The target is an HTH marR-type domain-containing protein from Peptostreptococcaceae.

Target sequence: MHKKNDIVRLIKILNISIEKRVNNDFKKMNLTMQQIKILLYLKEREKDTTEITTQKDIQNLLGVTHPTTISIIKSLEQKKFITSRHSEIDRRLKTLHLTENAYEMTQSILKGKINFDNDLLRGIEKNELNACIKCLNKMYENINKS

Starting minibinder: DDYYEESQRYLLALLALDMARNRLRRAYMKYKEQGEPKEKVREVFEKGLEKLNKIDEEVTEEFEKFAERFLND

A model of the two together, with the target as the first chain:
Amino acid sequence: MHKKNDIVRLIKILNISIEKRVNNDFKKMNLTMQQIKILLYLKEREKDTTEITTQKDIQNLLGVTHPTTISIIKSLEQKKFITSRHSEIDRRLKTLHLTENAYEMTQSILKGKINFDNDLLRGIEKNELNACIKCLNKMYENINKS
Amino acid sequence: DDYYEESQRYLLALLALDMARNRLRRAYMKYKEQGEPKEKVREVFEKGLEKLNKIDEEVTEEFEKFAERFLND
């Protein structure tokens, strides 16, 4: 009973638990994982003031259909996390922009990640964690062979 | 030599930079509530954001260098 585990099963079980916890945290924020991906993507692109983000960029980011992309964007607009503008160059082109509410939300997301990492790793010795990280990286390399 | 400590230092630095960017934006928006800002004020705000973004890039590059060396040993 104690060690009914191959390492692959342990990794899968841990991943499921992590995803469940993260989804619950996002649900408390009234956000889906796809919405969070959009917000973080926009936050990163806004670091370069010359970059604009379009609905097509979001469609490519999410890998979903155009109607689904529009639906997710509309939801974020209704929650007042993003706004859309028509491009002055091409009026069919909608550019997407973060609101003030979104800046505070993305900050909370990063803070939440820091807290989650602390909770997850609590009680693990430094040497054990470093060895674990190297093992996980080697397993990744072995399966991807790059 | 502690990957987790370095990773946490990196994330805390990103958080601090994000807090600084948000405070700068809020201050600028409060200034704009009193009327359209003069170009010099807007220029100072934009340069401040650019400086914070440069620090963000430098911190990220330093962590990526550390991580690459750590994982390749």

All structures and binding outcomes here come from calculation, and none has been measured.

The first candidate is A67V, and predicted affinity increases. Neither alanine nor valine at this helix 2 position makes steady contact with the target, and binder D2 loses its salt bridge to target K126, so the contacts do not explain the gain. The larger side chain might improve the binder's own packing. A67V enters the baseline.

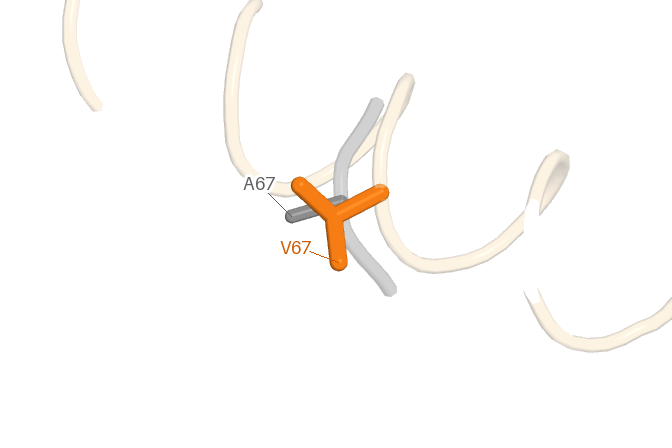
A67V, with no target residue near enough to draw; close-ups show the old side chain in gray, the new one in orange and target residues in blue. The close-ups each come from a single predicted structure, whose polar contacts are dashed; the description keeps to bonds found in a majority of the models.

R25E, in helix 1, is strongly disfavored by the calculation. The baseline arginine lies against target Y103, whereas the glutamate variant cannot be placed reliably. A shorter, negative side chain is probably a poor partner for that aromatic ring.

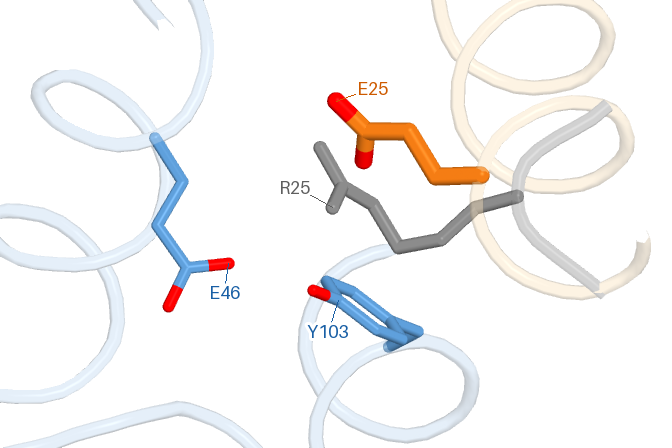
R25E laid onto the baseline pose, with target E46 and Y103.

With N22G, predicted affinity decreases sharply and the binding position becomes uncertain. Binder N22 hydrogen-bonds to target K43 and rests against Y103. Glycine removes the side chain responsible and may also loosen helix 1.

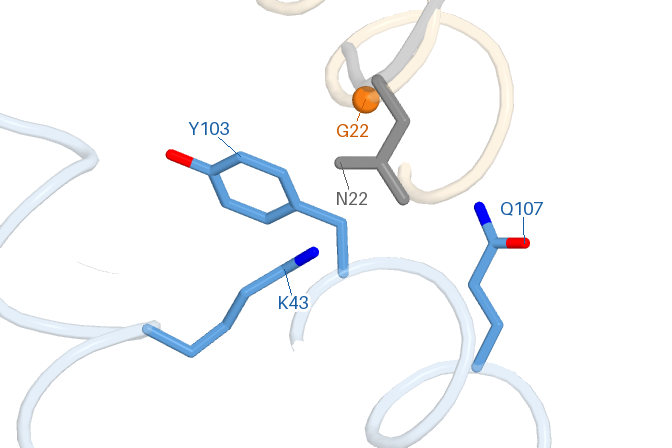
N22G laid onto the baseline pose, with target K43, Y103 and Q107.

L11I lowers predicted affinity. In helix 1, leucine touches target K113 and I114, while isoleucine keeps only I114, though binder R21 gains contact with target K47. The two side chains are equally large and hydrophobic, so branching nearer the backbone probably costs the reach to K113.

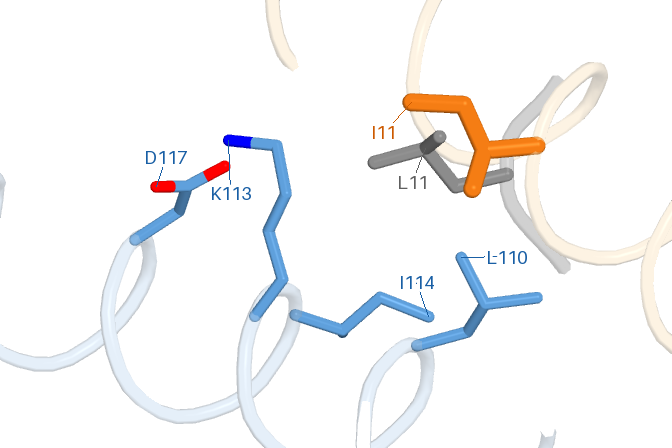
L11I with target L110, K113, I114 and D117.

The calculation disfavors D2H, in the binder's N-terminal loop. Aspartate sits against target K126, but histidine only grazes K126 and N130. Binder E5 forms a salt bridge with K126 in this candidate, apparently too little to make up for removing the acid at position 2.

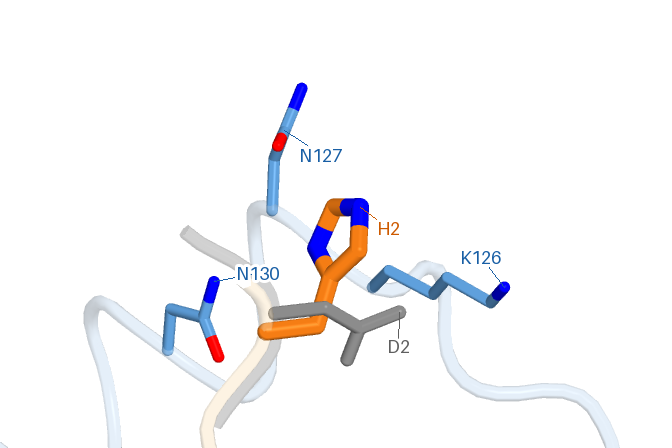
D2H with target K126, N127 and N130.

D18Q brings a large decrease in predicted affinity. Binder D18, in helix 1, forms a salt bridge with target K43, and with glutamine the complex has no dependable arrangement. A neutral amide can hydrogen-bond but cannot balance the lysine's charge, which suggests that the charge matters.

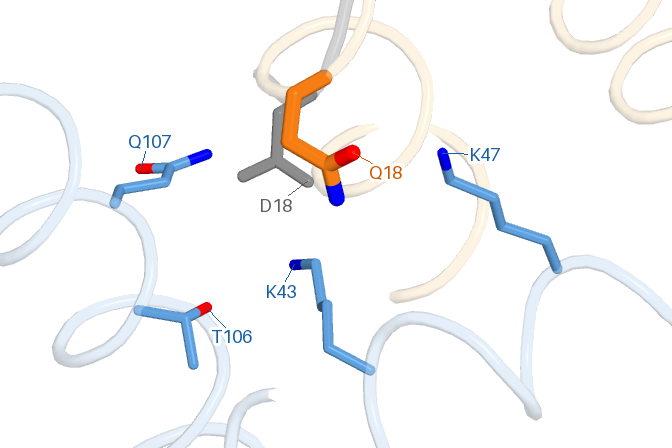
D18Q laid onto the baseline pose, with target K43, K47, T106 and Q107.

N53I is heavily disfavored by the calculation, leaving the pose in doubt. From helix 2, the asparagine touches target K47 and hydrogen-bonds to its backbone. Isoleucine has no polar group for that bond, a likely reason for the loss.

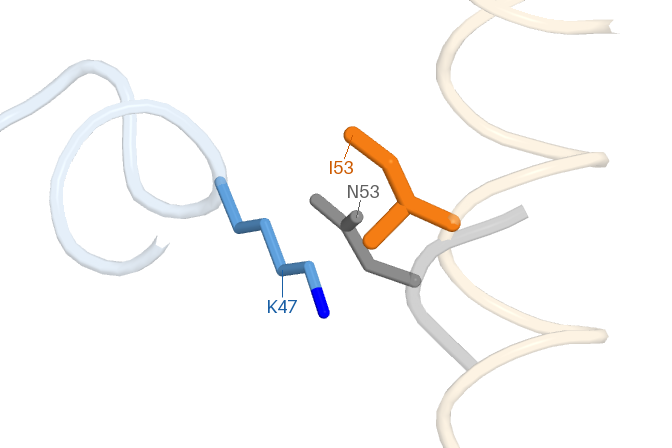
N53I with target K47.

For R25W, predicted affinity drops steeply, again without a trustworthy pose. Tryptophan could in principle stack on target Y103, yet it fares poorly, as glutamate does. Both results suggest that the site suits arginine's long, flexible, positive side chain.

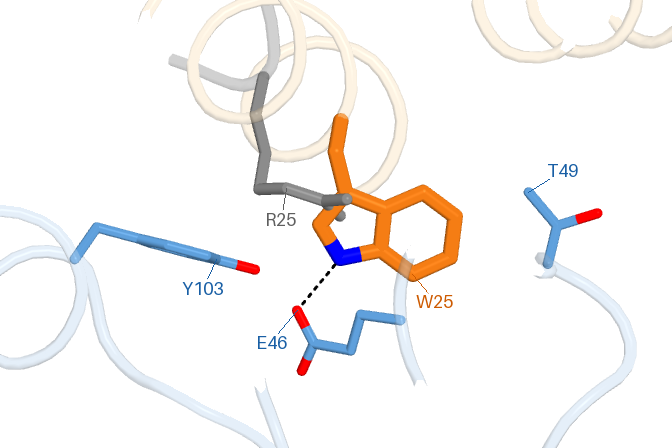
R25W with target E46, T49 and Y103.

The calculation strongly disfavors R21V and finds no reliable placement for it. The baseline arginine sits near the like charge of target K47, so its contacts do not account for the result. Valine's shorter reach or weaker helix preference might outweigh any relief from repulsion.

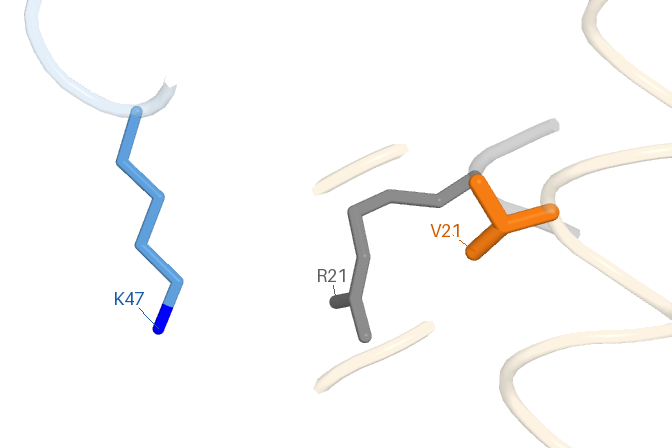
R21V with target K47.

L71R greatly decreases predicted affinity. Leucine, near the end of helix 2, lies against target K134 and N137, while the arginine variant has no well-defined pose. The edit plausibly replaces useful nonpolar contact with repulsion from K134.

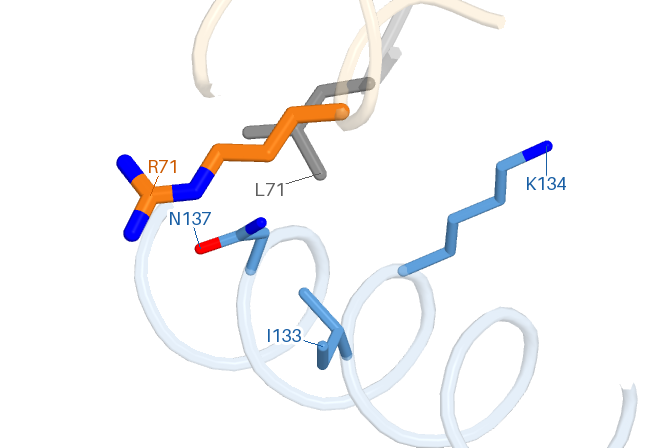
L71R with target I133, K134 and N137.

D56E, in helix 2, is favored by the calculation. Glutamate keeps the salt bridge to target K47, although it comes near the like charge of target E44. Binder R21 gains contact with K47, while N53 stops packing against it and N22 loses its hydrogen bond to target K43. These mixed changes give no clear cause, but the longer acid may meet K47 more comfortably or suit the helix better. The baseline now carries A67V + D56E.

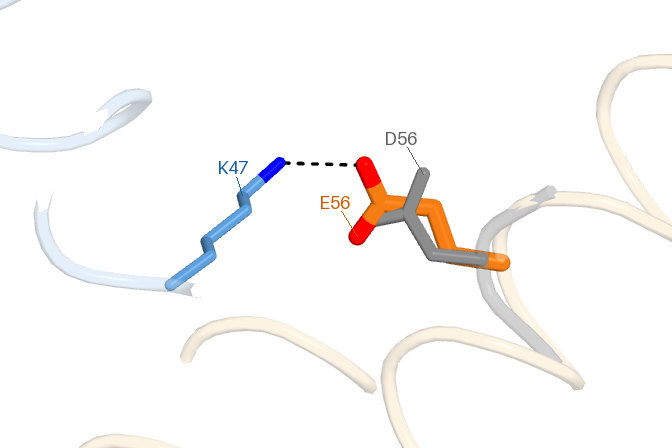
D56E with target K47.

E46R leaves predicted affinity essentially unchanged. Binder position 46, in helix 2, only brushes target T49 with either side chain. Tolerance of a charge reversal suggests that it lies at the margin of the interface, and the baseline keeps glutamate.

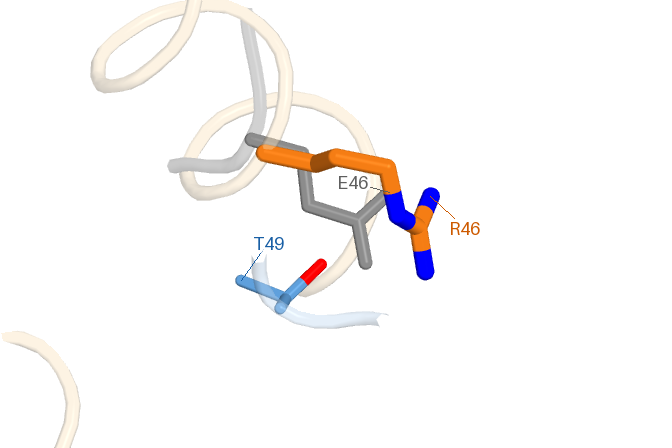
Binder edit E46R with target T49.

With F70Y, predicted affinity decreases. Phenylalanine in helix 2 lies against target N130, I133 and K134. Tyrosine adds hydrogen bonds to N130, including its backbone, but gives up I133, and binder Y3 loses its backbone hydrogen bond to N130. The new polar contacts seem to be worth less than the arrangement they displace.

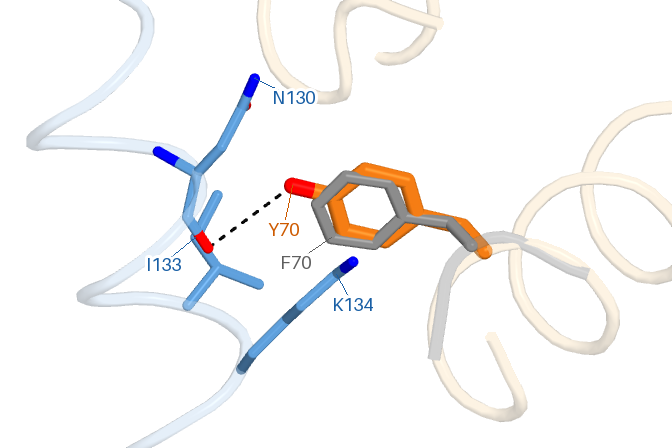
F70Y with target N130, I133 and K134.

Y4F increases predicted affinity. At the start of helix 1, tyrosine hydrogen-bonds to target N118 and touches L121 and L129. Phenylalanine gives up that bond but fits against D117 and N118 as well as the leucines. Farther along, binder D18 loses a hydrogen bond to target Q107. The ring probably settles better into this partly hydrophobic patch without its hydroxyl. The baseline becomes A67V + D56E + Y4F.

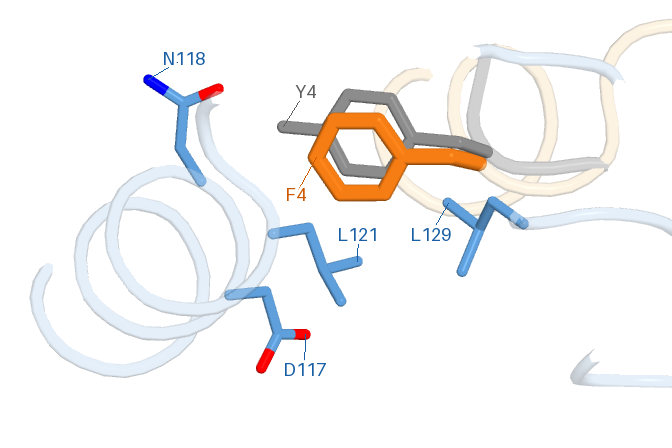
Y4F with target D117, N118, L121 and L129.

Q8S is strongly disfavored by the calculation. The helix 1 glutamine makes only light contact with target I114, D117 and N118, and serine makes none that persists, while binder D18 regains its bond to target Q107. So small a contact change hardly explains the size of the loss; glutamine may also shield the neighboring hydrophobic surface or support the helix.

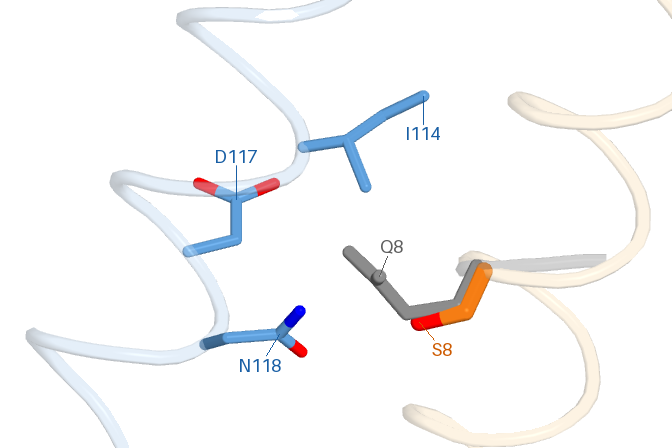
Q8S with target I114, D117 and N118.

Predicted affinity falls with F4K. Lysine still reaches target L121 and L129 but loses D117 and N118, forming no salt bridge with the aspartate. Binder L12 also loses contact with target I114, although D18 recovers its bond to Q107. Taken with the tyrosine result, this suggests that position 4 is best filled by a broad, nonpolar ring.

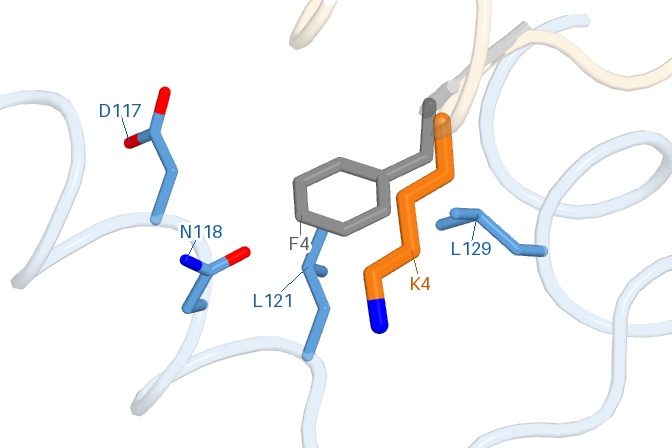
F4K with target D117, N118, L121 and L129.

The best design overall is Y4F + D56E + A67V. Its predicted affinity is far higher than that of the starting design, and its interface is modelled with confidence.

Final sequence: DDYFEESQRYLLALLALDMARNRLRRAYMKYKEQGEPKEKVREVFEKGLEKLNKIEEEVTEEFEKFVERFLND

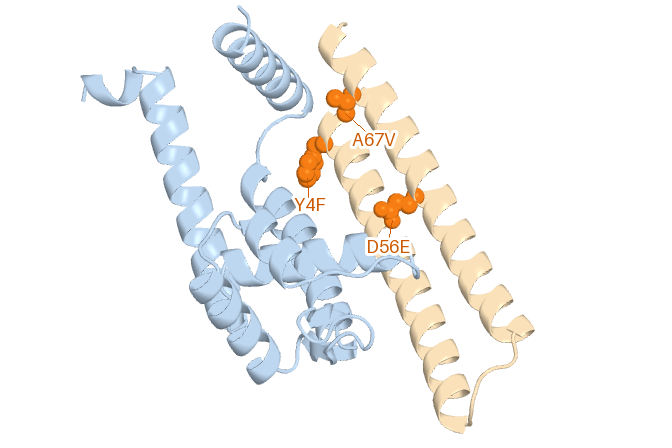
The final complex, with the target in pale blue, the binder in pale orange and the side chains that differ from the start as orange spheres.

Against this target, the predictions favor nonpolar, well-fitting side chains at one end of the interface: phenylalanine at binder position 4 against target L121 and L129, leucine at 11 against K113 and I114, phenylalanine at 70 against I133, and leucine at 71 against K134 and N137. Binder Y3, L12 and L15 extend this surface but are not tested by edits. Nearby, the calculation prefers aspartate at 2, glutamine at 8 and, without direct target contact, valine at 67.

At the other end, the predictions favor charged and polar partners: aspartate at binder position 18 for target K43, glutamate at 56 for K47, asparagine at 53 for the K47 backbone, and N22 and R25 against Y103. Binder R21 is worth keeping despite its charge. Binder R26, also untested, pairs with target E100 and E104, while binder position 46 accepts either charge.

The edits to avoid, by these predictions, are those that add a hydroxyl to the rings at 4 or 70, put a positive charge at 4 or 71, shorten 8, 21 or 22, swap R25 for an acid or a bulky ring, or remove the charge at 18 or the polar group at 53.